The target was a phosphoethanolamine/phosphocholine phosphatase from a flowering plant, or possibly one domain of it: MASASAPEVVVVFDFDRTIIDWDSDDWVITKLGAADAFQRLRPTMRWNPLMDRMMAELHARGKTPEDIRDCLRSAPLDTHVVSAVKTAAALGCDLKVVSDANTFFIETVLAHHGVLGCFSEIVTNPASVDADGRLRISPFHDPASAPARLQPLP

The starting design was a minibinder of 69 residues: MKKIFFMILTPEDSEDDEEIKKIIKELKEALEKLAEYKAKKDKDLEVDIKYLKFDPSYIFDLFKLFFDD

The predicted pose of the binder on its target:
């Protein structure tokens, strides 16, 4: 069995404040005019339900998923980030994102800057557009539900 | 305060693999350069690069480790 020459180095990137220089949730909420609702609601809810509620607030204000994409695309991406991602990919590393943002935000930014294809996996909160045109953000769920899965990494 | 996180995960028994060592060296240089530029922009950021031996089957547990604070 000869798999000896395949490099199996995995590089994991956080998204907010790592790939981008901003918090993507704050960026979207502020730029699309929902900062007042965010301030009012933030002390009353945990983060994931709060983010889904903020998508409802944007929807009520007439903001569409495409408005959210345009907002995300307006944020700059540091060329040093693009260089680091491309260097890791050229070295044959397996690149992944692990993030407390969501699939819609992350994929929009990475695709816009031409680096989405460098990543083999994005581990984050799933997001989708529902039948009413509202973005929905669900909490990340581990596919396995065994209690032993609470054990820490080595 | 926000932390910048990168993880470099290598296979078990890779300590003597010269190809992997070269990859790690070049990757470390690229990530440290990026971290240096980020720290210049925001002096309140902490930069953390972790080097771990990793079984990829536990990637979901990494999500909790990153954001379980």
């Amino acid at each position: 069995m000869a798999s000896a020459s395949a490099p199996e180095v995995v590089v994991v990137f956080d998204f907010d404040r790592t790939i981008i220089d901003w918090d993507s949730d704050d960026w979207v909420i502020t730029k699309l005019g929902a900062a007042d609702a965010f301030q009012r609601l933030r002390p009353t809810m945990r983060w994931n339900p709060l983010m889904d509620r903020m998508m409802a607030e944007l929807h009520a204000r007439g903001k569409t998923p495409e408005d959210i994409r345009d907002c995300l695309r307006s944020a700059p991406l540091d060329t040093h980030v693009v260089s680091a991602v491309k260097t890791a990919a050229a070295l044959g590393c397996d690149l992944k994102v692990v993030s407390d943002a969501n699939t819609f935000f992350i994929e929009t930014v990475l695709a816009h800057h031409g680096v989405l294809g460098c990543f083999s996996e994005i581990v984050t909160n799933p997001a989708s557009v529902d039948a009413d045109g509202r973005l929905r953000i669900s909490p990340f769920h581990d596919p396995a539900s065994a209690p032993a899965r609470l054990q820490p990494l080595p | 305060m926000k932390k910048i996180f990168f993880m470099i995960l290598t296979p078990e028994d890779s300590e003597d693999d010269e190809e992997i060592k070269k990859i790690i060296k070049e990757l470390k240089e690229a990530l440290e350069k990026l971290a240096e530029y980020k720290a210049k922009k925001d002096k309140d950021l902490e930069v953390d690069i972790k080097y771990l031996k990793f079984d990829p089957s536990y990637i979901f547990d990494l999500f909790k480790l990153f954001f379980d604070d």

Every structure and binding effect here came from computation, and none from measurement.

The site centred on a hydrophobic target strand, Val9 to Phe13, with a helix from His80 to Leu91 beside it and charged loop residues, Arg17, Asp21 and Asp78, nearby. The binder laid its first strand along the target's, pairing the backbones of its Phe5, Met7 and Leu9 with target Asp14, Val12 and Val10. Its first helix lay against the target helix, and its second reached target Val98 and Val123. Each mutant was made from the best design so far, the baseline, and compared with it.

The first mutant changed Phe54 to Lys and Phe67 to Tyr, and its predicted affinity was higher than the starting design's. Loop residue Phe54 had made no lasting contact, whereas lysine lay against target Val10 and hydrogen-bonded to the backbone of Glu8. In the second helix, Phe67 had only grazed target Val98. Tyrosine settled against Val98, Ser99 and Asp100 and bonded to the Asp100 backbone, something its added hydroxyl made possible. Either edit could have helped, and both entered the baseline.

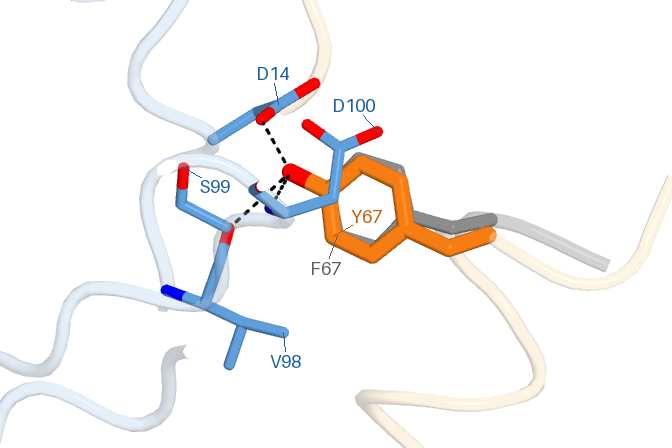
Phe67 to Tyr, with the old side chain in gray, the new one in orange, and target Asp14, Val98, Ser99 and Asp100 in blue. These views use one predicted model apiece and draw its polar contacts as dashes; some don't hold up in repeat predictions, and the text doesn't count them.

The next mutant combined Leu27 to Tyr, Tyr37 to Thr and Lys53 to Leu. Against the baseline, computed binding was far weaker. In the first helix, Leu27 had rested on target Val11 and Ala88, and Tyr37 on target His80, while Lys53 had no regular partner. The mutant could not be placed reliably, so its contacts were unknown. A large, polar-tipped ring may have fitted badly into the leucine's hydrophobic niche.

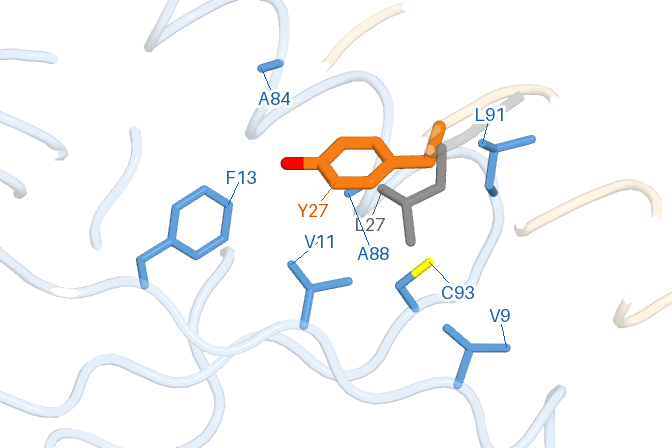
Leu27 to Tyr, among target Val11, Phe13, Ala88 and Leu91.

Changing Leu9 to Met and Phe60 to Met was predicted to be inconsequential for binding. Met9 kept the leucine's packing and backbone pairing with target Val10, as one might expect of a similar hydrophobic side chain. Position 60 traded a glancing touch on target Ala146 for contact with Asp142, and binder Lys54 lost its bond to target Glu8. The baseline stayed.

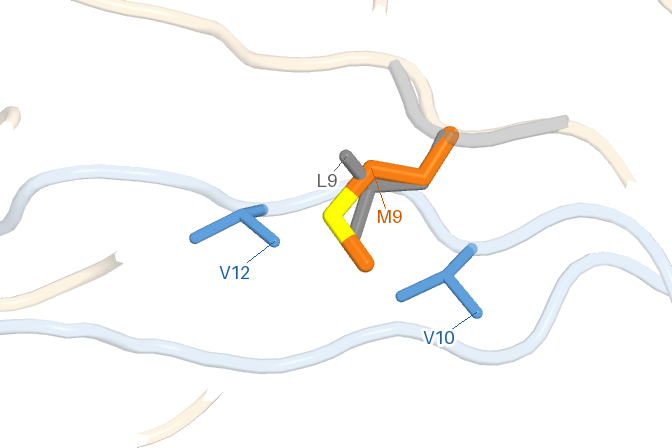
Leu9 to Met, beside target Val10 and Val12.

With Lys3 to Arg and Leu31 to Arg, binding was expected to be far poorer. Lys3 had only brushed target Arg17 and Thr18, but Leu31 had sat against target Phe13. Neither arginine found a steady partner, the binder shifted, and its Phe5 lost the backbone bonds to target Asp14 and Thr18. Putting a charge where the helix met an aromatic ring seemed the likelier cause, although the edits were not separated.

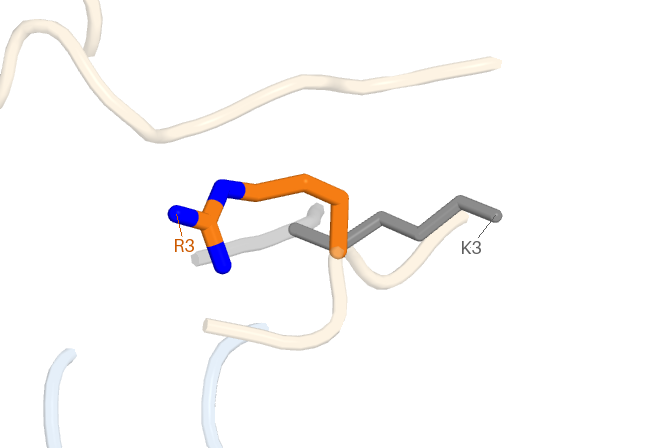
Lys3 to Arg, with no target residue near enough to be drawn.

Next came Ile23 to Leu with Lys38 to Ile, and the modelled interaction suffered. Position 23 actually extended its reach, from target Val9 to Leu91 and Cys93 as well. Farther along the first helix, however, Lys38 had formed a salt bridge with target Asp21 and a hydrogen bond to the Thr18 backbone. Isoleucine's side chain could make neither, and binder Phe5 also lost its backbone bonds. These losses apparently outweighed the added packing and a new salt bridge from binder Asp42 to target Arg17.

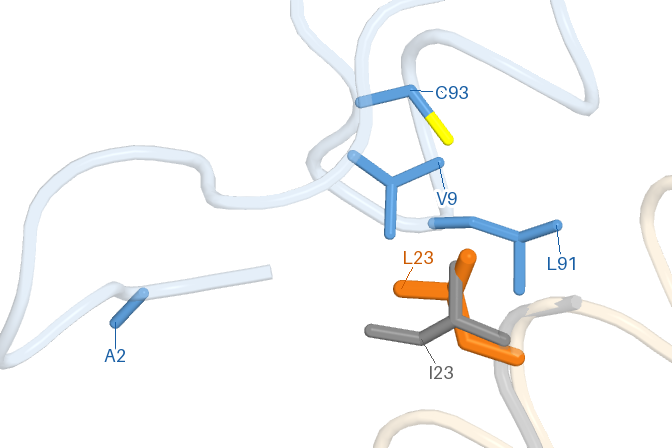
Ile23 to Leu, with target Ala2, Val9, Leu91 and Cys93.

The mutant carrying Leu27 to Phe, Phe60 to Leu and Leu65 to Ile had a much lower predicted affinity. Positions 60 and 65 had little or no target contact before or after. Phe27 still met target Val11 and Ala88, but its helix neighbours Ile24, Leu31 and Leu34 lost their hold on target Val9, Phe13 and Ala84, respectively. The larger ring may have propped the helix away from the surface, which would also fit the earlier tyrosine result.

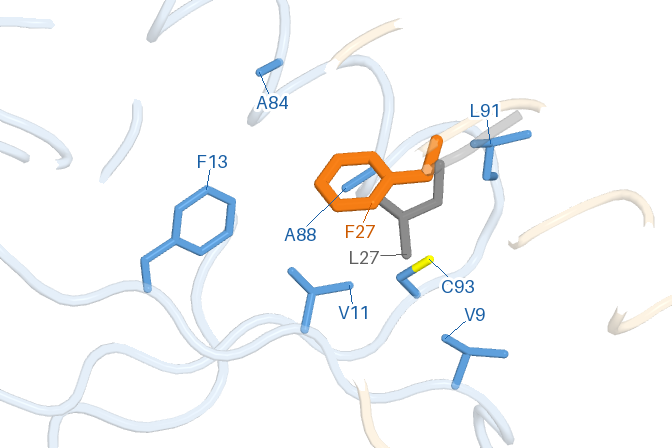
Leu27 to Phe, among target Val9, Val11, Phe13, Ala84 and Ala88.

Lys53 to Ser with Asp61 to Met gave computed binding equivalent to the baseline's. These positions, in the second strand and second helix, had no steady target contact with either old or new side chains, which probably explained why their charges mattered little. Neither edit was kept.

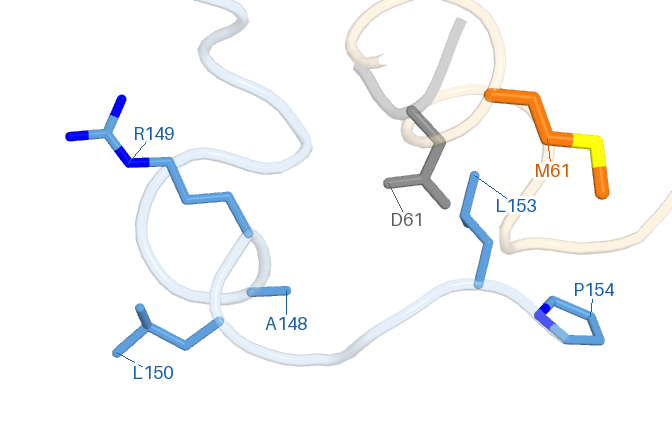
Asp61 to Met, with target Ala148, Arg149, Leu150, Leu153 and Pro154.

Changing Pro11 to Asn and Lys38 to Thr was predicted to harm binding. At the end of the first strand, proline had leaned on target Glu8, which asparagine hardly reached. Threonine, short and uncharged, lost the lysine's links to target Thr18 and Asp21. Other contacts loosened too, including that of binder Met7 with target Val12. Once again, a setback accompanied the removal of Lys38.

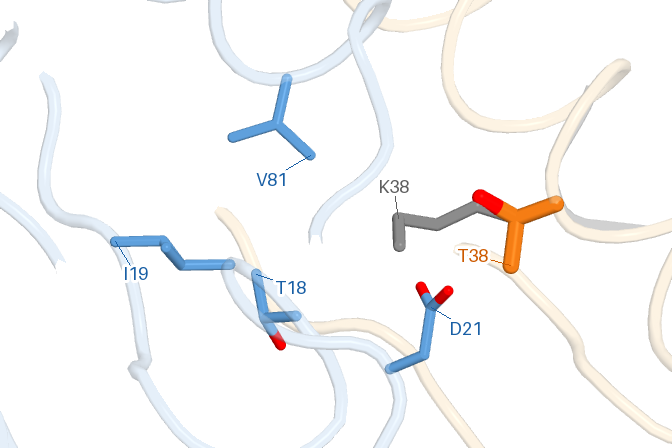
Lys38 to Thr, with target Thr18, Ile19, Asp21 and Val81.

With Leu52 to Val and Lys54 to Arg, binding was expected to be comparable. Position 52 had no lasting target contact either way. Arginine kept the charge at 54 but lost the contacts with target Glu8 and Val10, suggesting that these were dispensable. The second helix gained some packing and lost some, and the baseline stood.

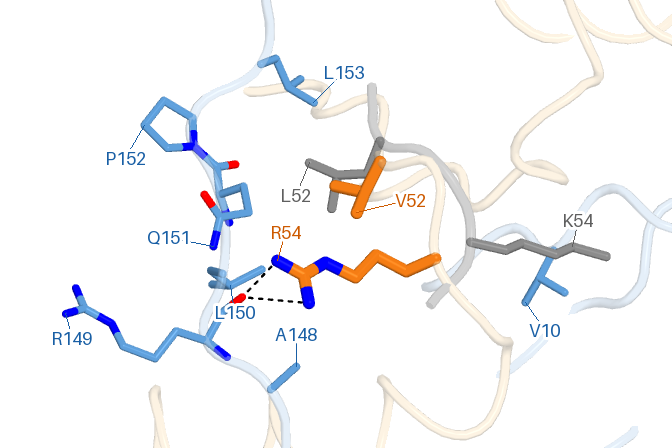
Lys54 to Arg and Leu52 to Val, with target Val10 and Ala148 through Leu153.

Then came Lys54 to Phe with Tyr67 to Lys, which left the modelled interaction essentially unaffected. Phe54 gave up the contacts with target Glu8 and Val10, while Lys67 exchanged the tyrosine's contacts for a salt bridge with target Asp14. This mutant was not adopted, but it differed from the starting design only at 67 and still matched the baseline. That suggested that a polar group at 67, able to engage this acidic patch, was useful in either form.

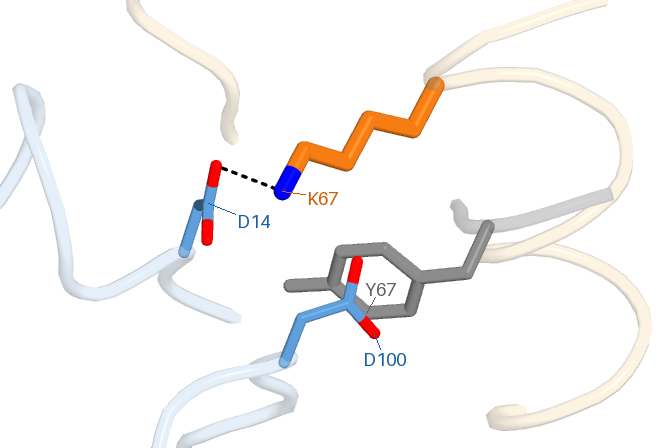
Tyr67 to Lys near target Asp14 and Asp100, with the old binder laid onto the new pose.

For Tyr58 to Gly with Phe66 to Glu, predicted affinity was similar to the baseline's. In the second helix, Tyr58 had rested on target Lys96, and Phe66 on target Val12, Asp14 and Val98. Neither replacement held any steady contact, so the contacts did not explain why the loss cost so little. The baseline retained both rings.

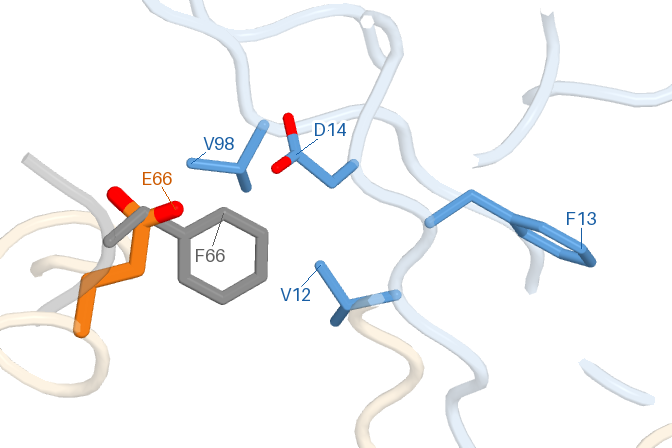
Phe66 to Glu, with target Val12, Phe13, Asp14 and Val98.

Asp17 to Val with Lys38 to Asp made computed binding far weaker, and no trustworthy placement emerged. Removing binder Asp17 should, if anything, have eased repulsion from target Glu8. Position 38, though, now offered a negative charge where lysine had paired with target Asp21. Repulsion on top of a lost salt bridge was a plausible reading, in line with the isoleucine and threonine mutants.

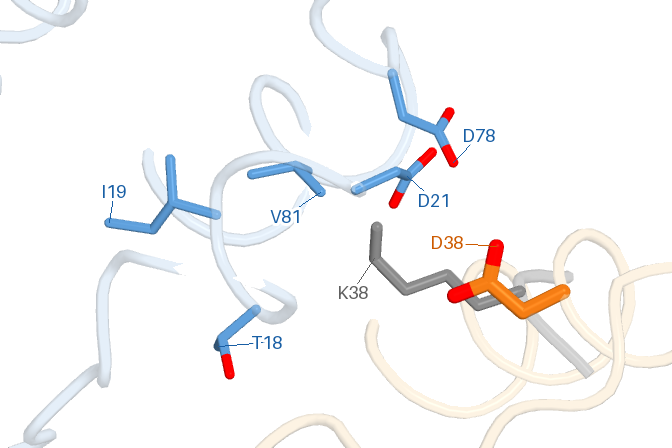
Lys38 to Asp, with target Thr18, Asp21 and Asp78.

Changing Glu19 to Ala and Leu65 to Ile was predicted to be of little consequence, and neither edit was retained. Glu19 had only skimmed target Ala2, and neither Ala19 nor either residue at 65 had a regular partner. Nearby, binder Ile23 moved from target Val9 to Ala6, and binder Ile24 also left Val9. Ile65 thus looked an unlikely cause of the earlier large drop in the Phe27 mutant.

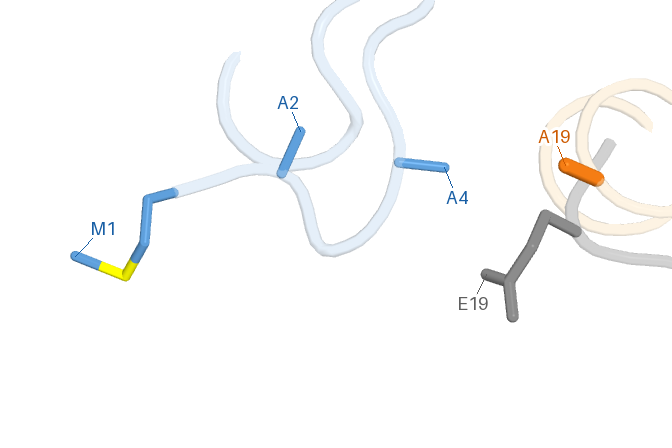
Glu19 to Ala, with target Met1, Ala2 and Ala4.

With Met7 to Asn and Thr10 to Val, both in the first strand, binding was expected to be better. Asn7 kept the backbone pairing with target Val12 but lost the methionine's packing, and position 10 lost its faint touch on target Glu8. Binder Tyr58 gained contact with target Val10, while binder Phe5 lost its bonds to target Asp14 and Thr18. The contacts did not account for the gain, and they cautioned against blaming earlier setbacks on the Phe5 bonds alone. Both edits joined the baseline.

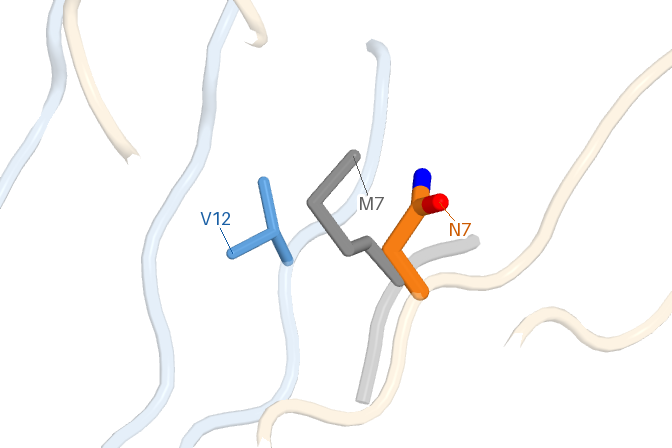
Met7 to Asn, beside target Val12.

The next mutant combined Phe5 to Ile, Pro11 to Leu and Ala30 to Leu, and the modelled interaction benefited. Ile5, like the phenylalanine, touched the target only lightly. Ala30 had reached just target Thr87, whereas leucine spanned Ala84, Thr87 and Ala88. Pro11 had rested on target Glu8, but Leu11, with the backbone NH that proline lacks, paired with target Val10 and lay against it.

The binder's strand had slipped by two residues, so that its Asn7 now made the backbone bonds to target Asp14 and Thr18. The new pairing and the fuller helix packing may both have contributed, and no edit could be credited alone. All three went into the baseline.

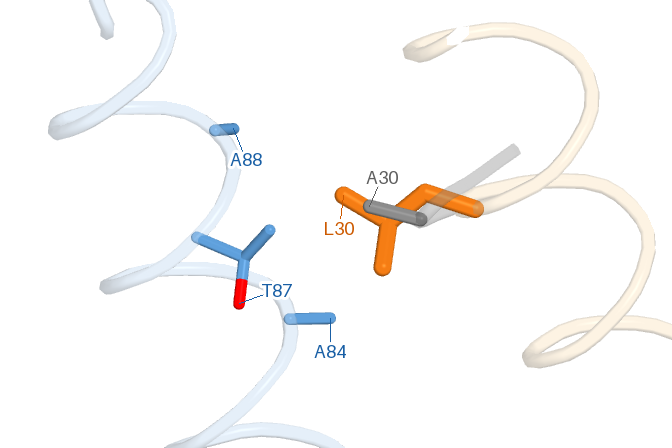
Ala30 to Leu, with target Ala84, Thr87 and Ala88.

For Asp16 to Glu with Leu52 to Arg, predicted affinity was lower. Neither the loop position 16 nor the strand position 52 held the target before or after, so any effect was probably indirect. Binder Asp13 came close to the similarly charged target Glu8, and binder Glu12 lost its packing against target Val9. The edits were dropped.

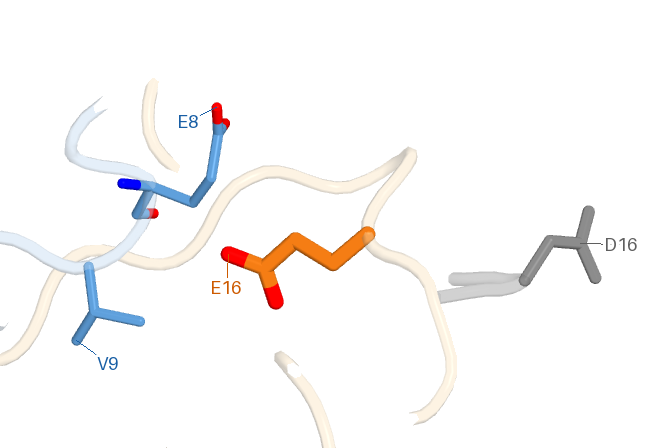
Asp16 to Glu near target Glu8 and Val9, with the old binder laid onto the new pose.

The best design overall therefore carried Phe5 to Ile, Met7 to Asn, Thr10 to Val, Pro11 to Leu, Ala30 to Leu, Phe54 to Lys and Phe67 to Tyr. It was predicted to bind far better than the start, and its interface was modelled with confidence.

Its sequence was: MKKIIFNILVLEDSEDDEEIKKIIKELKELLEKLAEYKAKKDKDLEVDIKYLKKDPSYIFDLFKLFYDD

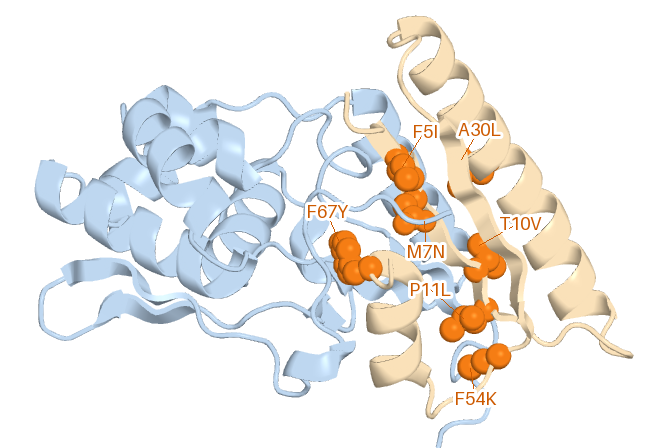
The whole final complex, with the target in pale blue, the binder in pale orange and the side chains that differ from the start as orange spheres.

So what did this target want? The predictions favored, first, a binder strand pairing through positions 7, 9 and 11 with target Asp14, Val12 and Val10. The best design had asparagine facing the aspartate and leucines facing the valines, with no proline to interrupt the pairing.

Second, they favored aliphatic side chains along the first helix, with leucines at 27, 30 and 34 covering target Val11 and the neighbouring helix. Beyond these, binder Tyr37 met target Asp78 and His80, and binder Lys38 and Lys41 supplied positive charge to the patch of target Asp21 and Asp78. Third, they favored a polar group at binder position 67, either tyrosine or lysine, near target Asp14 and Asp100. Binder positions 54, 58 and 66 were more forgiving than their contacts suggested.

The changes to avoid, though each was seen only alongside other edits, were an aromatic ring at 27, a charge in place of Leu31, and the loss of Lys38, above all to an acidic residue.